Our target is a DUF2239 family protein from Pseudomonadota.

Here is its sequence: VRFLGQQPLHEVRQRQRRSQSGRARQAQERAYHFMNAMAGDLPGFEEATRALFAGDREGFAERIAGWPTDVREHAAWLASDGES

And here is the starting nanobody, numbered sequentially along the chain: QVQLVETGGGLVQAGGSLRLSCAASGRIFSVLPLAWFRQAPGTEREFVALIDTRGITEYADSVKGRFVISRDNDKNMAYLQMNSLKSEDTAIYYCGAILPMPTGPPTSAENIDYWGQGTQVTVSS

Computed backbone of the complex, before any changes:
């Protein structure tokens, strides 16, 4: 077992995954709330929502690509935790 | 699905300028952040520039002030304007694209989802 500082490597990996999952979930939820308000009646909304929460990155991009420009760009931006 | 093709590389004298183009195929281009990386012989691919879907840019310290990244979503194009070129800018330059919901920073090559084939830039002194 390789160590990183004072902790076993697998414990460090588990903490990193949990922290990243928490940020990812918050980003997904923010994107969903925006999409529900601004894209709820657009084609592909349900499919985009499923892709978003499944972490299906290419599927999400494909489903929102036909939405109005500002909506699709902001949804993608929020889903990416406000970072590009 | 995205395919990327770089053009515009070549031989240029130090102090000169060159503009690289990245032509993309696919309907999702406008929702993907875009990046340029470069690789000199014996080195790893290193980050050069990034432009997100809203037009916000980031640059490696070594090129800041000399290079300008831009995009034209209507034409499915990205560009890298390279000014005040130095011999240490000699490298193969790669265009990259990143899917939404990235798992790490796009300034690291391992987090780029699509790559072009590269175009050679050679800066002679």
């Amino acid at each position: 077992v390789r160590f990183l500082g004072q902790q076993p490597l697998h414990e460090v990996r588990q903490r990193q995954r949990r922290s990243q999952s928490g940020r990812a979930r918050q980003a997904q939820e923010r994107a969903y709330h925006f999409m529900n308000a601004m894209a709820g009646d657009l084609p592909g909304f349900e499919e985009a929502t499923r892709a978003l929460f499944a972490g299906d990155r290419e599927g999400f991009a494909e489903r929102i690509a036909g939405w109005p420009t500002d909506v699709r760009e902001h949804a993608a931006w929020l889903a990416s935790d406000g970072e590009s | 699905q995205v395919q990327l093709v770089e053009t515009g590389g070549g031989l240029v004298q130090a102090g000169g300028s060159l503009r690289l183009s990245c032509a993309a195929s696919g309907r999702i281009f406008s929702v993907l952040p875009l990046a340029w990386f470069r690789q000199a012989p014996g080195t790893e691919r290193e980050f050069v520039a990034l432009i997100d879907t809203r037009g916000i840019t980031e640059y490696a310290d070594s090129v800041k002030g000399r290079f300008v990244i831009s995009r034209d979503n209507d034409k499915n194009m990205a560009y890298l304007q390279m000014n005040s070129l130095k011999s240490e800018d000699t490298a193969i330059y790669y265009c990259g694209a990143i899917l939404p919901m990235p798992t790490g920073p796009p300034t690291s090559a391992e987090n780029i989802d699509y790559w072009g084939q590269g175009t050679q830039v050679t800066v002679s002194s």

Every structure and outcome that follows is predicted rather than measured, and real binding may differ.

## Mutant 1

We begin with I28->K + R54->I + P102->Y, and this binder is predicted to bind far more weakly than the starting design. At the start, the binder's I28 in CDR1 rests on target A61 and E62, R54 in CDR2 lies against target W77, and P102 in CDR3 touches target S80. With all three loops changed, the nanobody cannot be placed reliably, and we cannot single out a swap. The starting design remains the current lead.

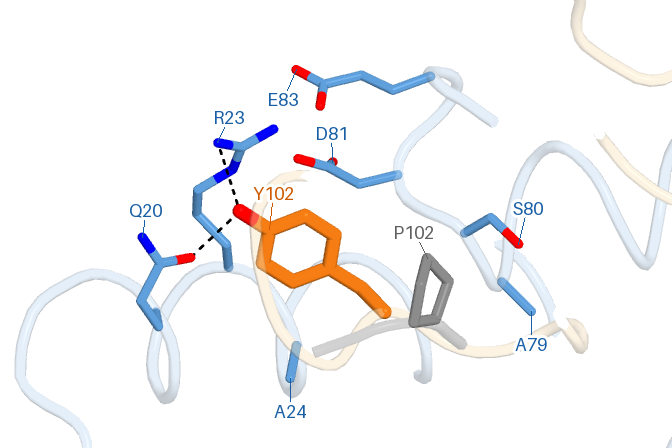
P102->Y, with the old side chain in gray, the new one in orange, and target residues including R23, A24 and S80 in blue. These views use one predicted model apiece and draw its polar contacts as dashes; the text follows the consensus of the predictions, so the two can differ.

## Mutant 2

The likely effect of I28->K alone is that binding gets much weaker. Lysine might seem a natural partner for the target's acidic E62, but the model finds no convincing way to dock this mutant. In this background, CDR1 may depend on the branched, hydrophobic isoleucine to seat it against target A61 and E62. We keep I28.

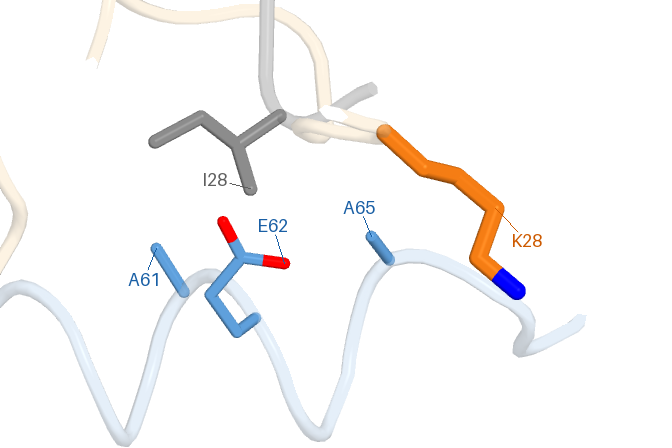
I28->K laid onto the earlier design's pose, beside target A61, E62 and A65.

## Mutant 3

The T53->S + R54->G + P102->Y mutant shows greatly reduced binding in the prediction. The binder's T53 only grazes target E73, while R54 leans on target W77 and P102 on target S80. Glycine leaves no side chain to cover the tryptophan and makes CDR2 more flexible. Either could hurt, though we have no dependable complex to check, and the current lead stays.

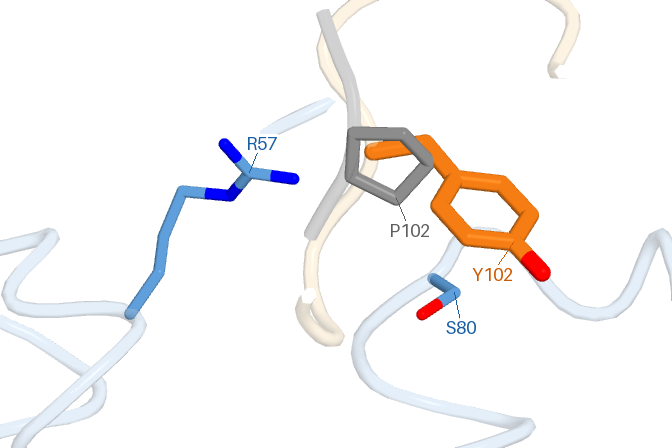
P102->Y, with target R57 and S80.

## Mutant 4

Under T53->S + R54->I + P102->Y, predicted affinity for the target goes up. The binder's S53 now hydrogen-bonds to the backbone of target E73 and W77, and I54 lies against both residues. Binder D52 and I56 also close in around that tryptophan. In CDR3, Y102 reaches much farther than proline, touching target R23, A24, S80 and D81, hydrogen-bonding to R23, and pairing its backbone with that of A79.

Compare mutant 3, which differs only in having glycine at 54. Isoleucine is clearly favored in this setting, plausibly because it gives the target's tryptophan a hydrophobic surface to rest on. We cannot separate what the other two swaps contribute. All three go forward in the current lead.

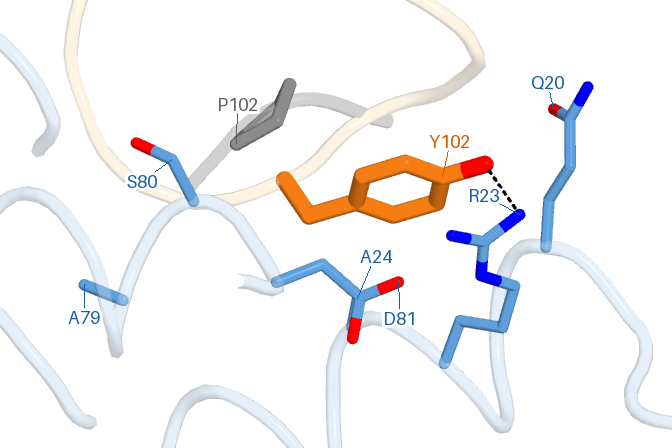
P102->Y, with the old binder laid onto the new pose, near target R23, A24, A79, S80 and D81.

## Mutant 5

All told, the Y102->L + P105->S + Y114->W mutant is expected to bind the target far more weakly. These are all CDR3 swaps. Leucine lacks the ring and hydroxyl that Y102 presents to target R23, and tryptophan lacks the hydroxyl of Y114, which hydrogen-bonds to target E58. Binder P105 has no lasting contact to lose. No reliable complex emerges, so losing either tyrosine is a possible cause, and we keep none of the swaps.

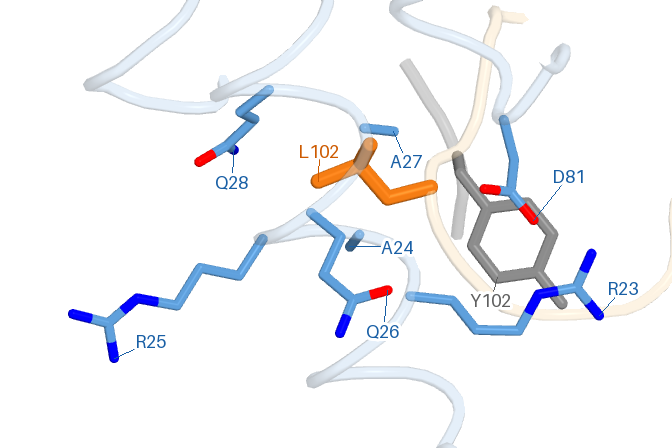
Y102->L laid onto the earlier design's pose, near target R23, A24 and D81.

## Mutant 6

Next we evaluate V31->L + I54->R + P105->E, which is predicted to bind far more weakly than the current lead. In CDR1, L31 keeps valine's contacts with target A61, I64, R72 and A76 and adds E73. Binder R54 still touches target W77 and hydrogen-bonds to H74, while E105 forms a salt bridge with target R23.

But look at the binder's neighboring residues. S30 loses its hydrogen bond to target R72, D52 no longer lies against target W77, and S53 loses its bond to the backbone of target E73. The larger side chains may be nudging CDR1 and CDR2 out of place, at a cost the new contacts do not repay. We set this mutant aside.

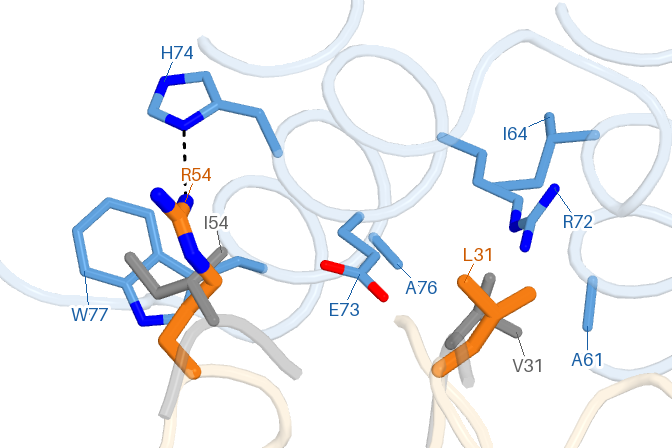
V31->L + I54->R, with target A61, I64, R72, E73, H74, A76 and W77.

## Mutant 7

The expected effect of I28->K, now made on the lead from mutant 4, is that binding gets weaker. The lysine keeps isoleucine's contacts with target A61 and E62 and adds salt bridges to E58 and E62, while binder R27 loses its hydrogen bond to the E62 backbone. Exposed salt bridges often earn little, since both charges must give up water, and here they may not cover the loss. The current lead is unchanged.

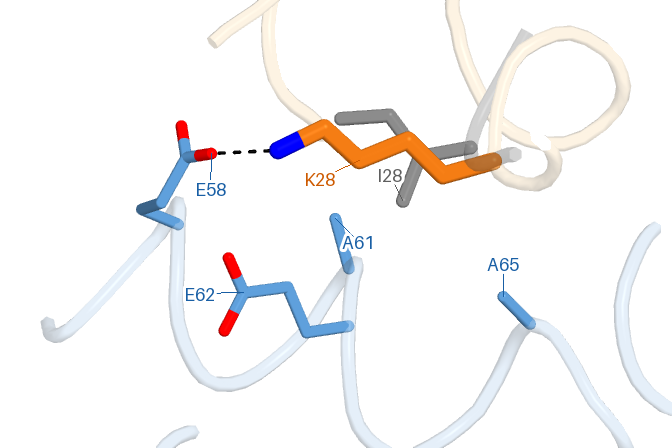
I28->K, with target E58, A61, E62 and A65.

## Mutant 8

The R27->V + I28->S + Y114->K mutant shows sharply reduced binding in the model. Valine cannot make R27's salt bridge to target E62, serine offers little of I28's surface to target A61 and E62, and lysine replaces the tyrosine bonded to target E58. All three swaps disturb contacts along one target helix, which may be why no trustworthy placement is found. None is carried forward.

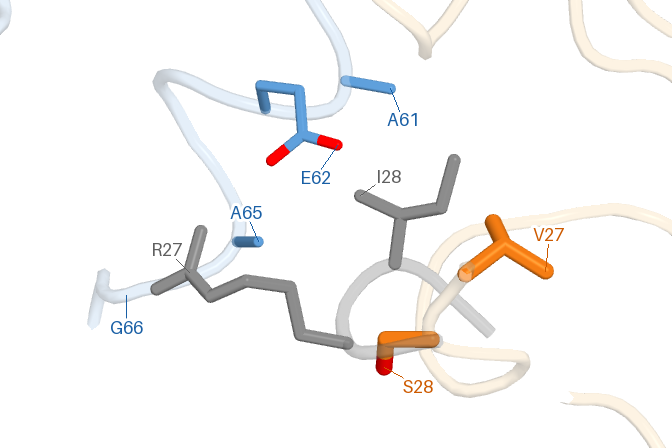
R27->V + I28->S laid onto the earlier design's pose, near target A61, E62, A65 and G66.

## Mutant 9

Under R27->K + S30->T + Y102->R, computed affinity holds about steady. In CDR1, R27's bonds to target E62 and S30's bond to target R72 disappear, and neither replacement finds a stable partner. R102 leaves tyrosine's site by target R23 for the target's tail, bonding to the backbone of D81 and E83 and touching S84.

The whole binder shifts, with V31 trading target A61, I64 and A76 for A65. The new arrangement seems to compensate for the losses, but it brings no gain, so the current lead stays.

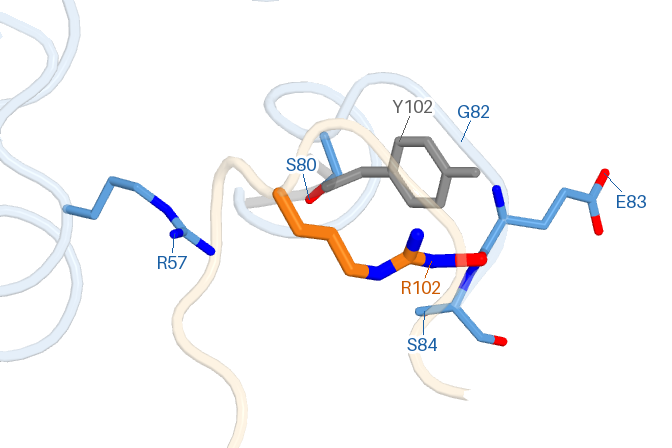
Y102->R, with the old binder laid onto the new pose, near target S80, G82, E83 and S84.

## Mutant 10

Taken together, S53->L + Y102->N + D113->A gives a binder predicted to hold the target far more weakly. Leucine puts bulk where S53 bonds to the backbone of target E73 and W77. Asparagine lacks Y102's broad ring, and alanine removes the CDR3 salt bridge from D113 to target R57. Without a credible complex we cannot apportion the loss, and we drop all three.

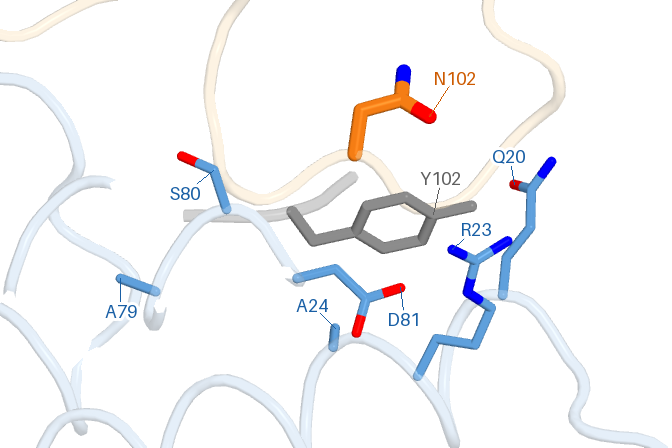
Y102->N laid onto the earlier design's pose, near target R23, A24, S80 and D81.

## Mutant 11

Now we evaluate D113->V by itself, and this binder is expected to bind far more weakly than the current lead. The binder's aspartate pairs with target R57, an arginine also held by binder L99, P100 and M101. Valine offers that positive charge nothing, and the model no longer settles on a binding mode. The salt bridge may position R57 for the rest of CDR3. We keep D113.

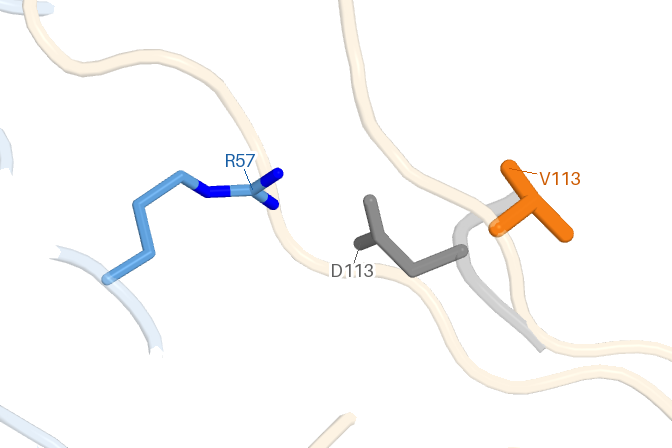
D113->V laid onto the earlier design's pose, beside target R57.

## Mutant 12

The predicted effect of I28->M + P33->N + Y114->T is that binding gets much weaker. In CDR1, flexible methionine replaces the isoleucine on target A61 and E62, and asparagine replaces a proline that only brushes target S80. Threonine at 114 is probably too short to reach target E58 as tyrosine does. The docking is too uncertain to confirm that, and the current lead stands.

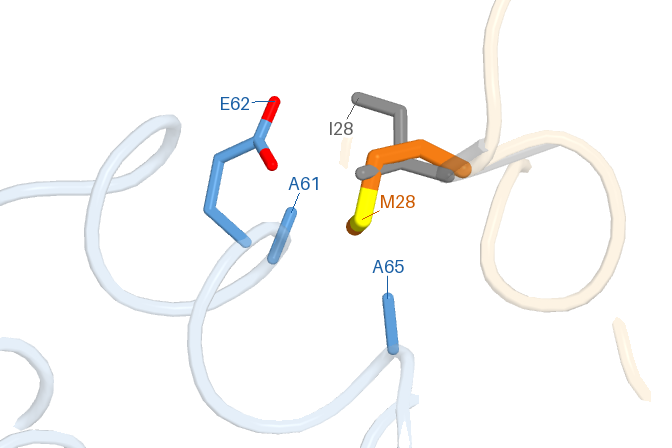
I28->M laid onto the earlier design's pose, beside target A61, E62 and A65.

## Mutant 13

The I28->K + P33->A + L34->M mutant shows improved binding in the prediction. Binder K28 lies on target A61 and E62, as isoleucine does, and adds a salt bridge to E58. A33 gives up proline's faint contact with target S80, and position 34 has no regular contact before or after. Elsewhere, binder M101 gains target A79, R27 loses its bonds to target E62, and Y102 loses its hydrogen bond to target R23.

The contacts alone do not explain the gain. Recall that I28->K by itself weakens predicted binding on this same lead, so A33, M34 or both must make the difference, perhaps by changing how CDR1 is supported. All three swaps enter the current lead.

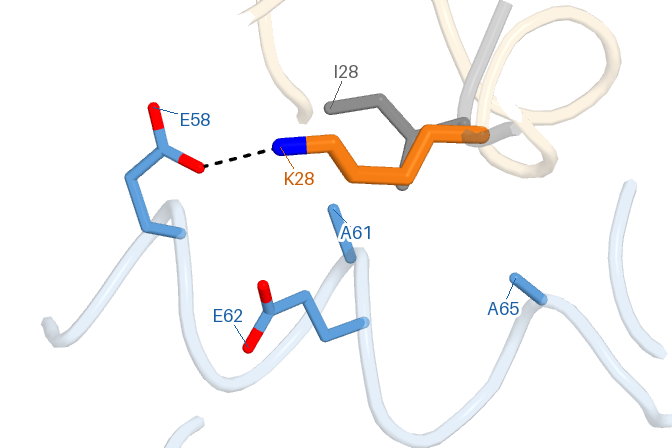
I28->K, beside target E58, A61, E62 and A65.

## Mutant 14

Under Y114->I, modelled affinity goes down steeply. The binder's tyrosine hydrogen-bonds to target E58, whereas isoleucine has neither the reach nor the hydroxyl, and the complex becomes uncertain. This single swap shows that position 114 matters, although the ring could count as much as the bond. Y114 stays.

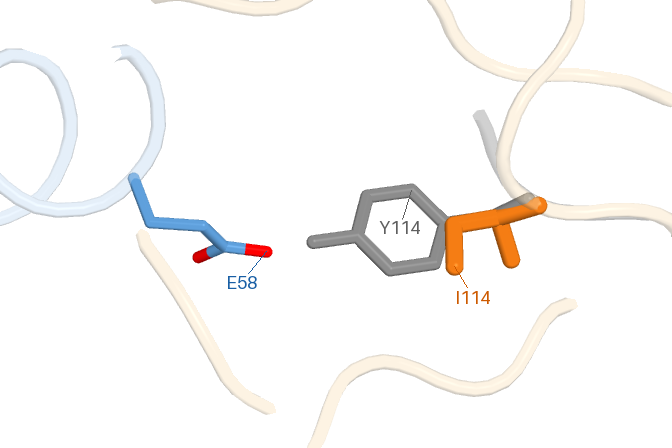
Y114->I laid onto the earlier design's pose, beside target E58.

## Mutant 15

All told, the D113->T mutant is predicted to bind far more weakly, with no well-defined placement. Threonine is polar, but it cannot replace aspartate's salt bridge to target R57. Together with the valine result, this suggests that the negative charge matters, though both replacements also branch close to the backbone. We retain the aspartate.

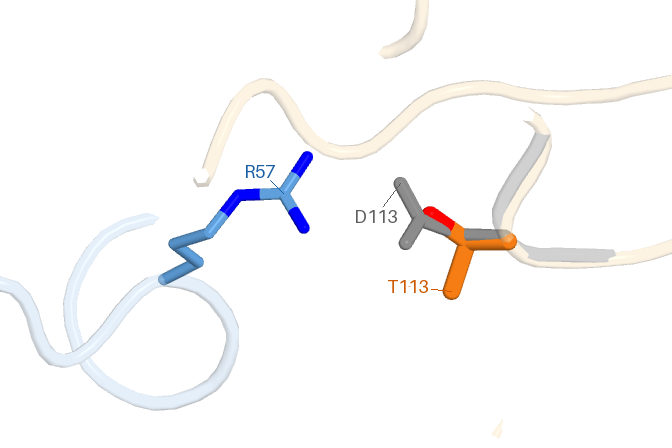
D113->T laid onto the earlier design's pose, beside target R57.

## Mutant 16

We evaluate V31->A + I54->R + Y102->L, and this binder is computed to bind far more weakly than the current lead. A31 still touches target A61 and I64 but no longer reaches R72 or A76. R54 keeps isoleucine's contacts with target E73 and W77, and L102 keeps tyrosine's with target S80.

Binder R27 and S30 gain polar contacts, but D52 lets go of target W77 and S53 loses its bond to target E73. Similar CDR2 losses accompany arginine at 54 in mutant 6, which makes it a suspect, though neither mutant isolates it. The current lead stays.

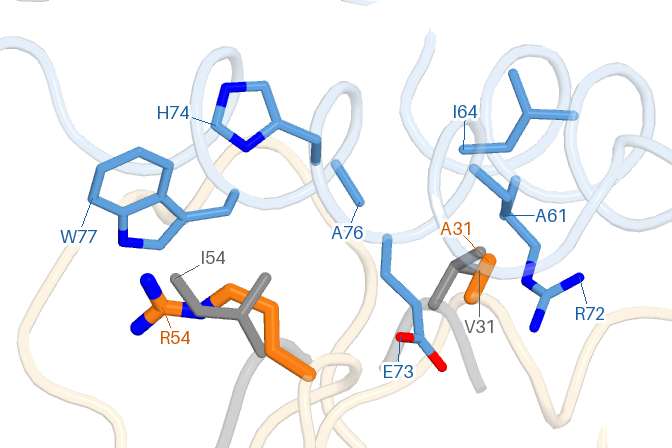
V31->A + I54->R, with target residues including A61, I64, R72, E73, A76 and W77.

## Mutant 17

The expected effect of L50->Q is that binding gets stronger. Neither leucine nor glutamine at this CDR2 position makes lasting contact with the target. Yet binder Y102 regains its hydrogen bond to target R23 and its contacts with R23 and A24, while M101 releases target A79. The benefit is presumably indirect, perhaps through how CDR3 sits against the nanobody's body. We carry Q50 forward.

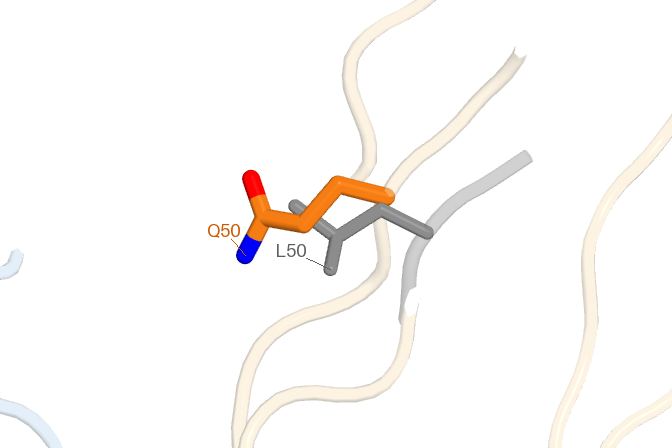
L50->Q, with no target residue near enough to be drawn.

## What this target wants

Mutant 17 is the best design overall, predicted to bind far more strongly than the start, and its interface is modelled with confidence. It carries I28->K + P33->A + L34->M + L50->Q + T53->S + R54->I + P102->Y.

Here is its sequence: QVQLVETGGGLVQAGGSLRLSCAASGRKFSVLAMAWFRQAPGTEREFVAQIDSIGITEYADSVKGRFVISRDNDKNMAYLQMNSLKSEDTAIYYCGAILPMYTGPPTSAENIDYWGQGTQVTVSS

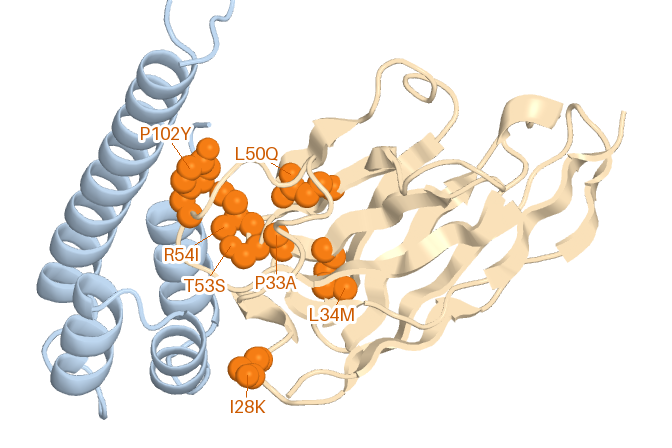
The whole final complex, with the target in pale blue, the binder in pale orange, and side chains that differ from the start as orange spheres.

The predictions favor a binder that meets target R57 with aspartate at 113 and target E58 with tyrosine at 114. Binder L99, P100 and M101, never varied here, hold R57 through their backbone and together cover target L52, F60 and A61. Tyrosine at 102 extends the interface to target R23 and A24, although arginine is tolerated there in a shifted complex.

Around target E73 and W77, the favored pairing is a small hydrogen-bonding serine at 53 and a hydrophobic isoleucine at 54. Valine at 31 suits the patch around target I64 and A76, since the mutants with a larger or smaller residue there both fall back, albeit alongside other swaps. Lysine at 28 can pair with target E58, but comes out ahead only in company with A33 and M34. Like Q50, that pair suggests that residues out of contact can tune the loops.

The predictions argue against removing the charge at 113, replacing the tyrosine at 114, putting glycine at 54, or adding salt bridges at the expense of the close contacts around them.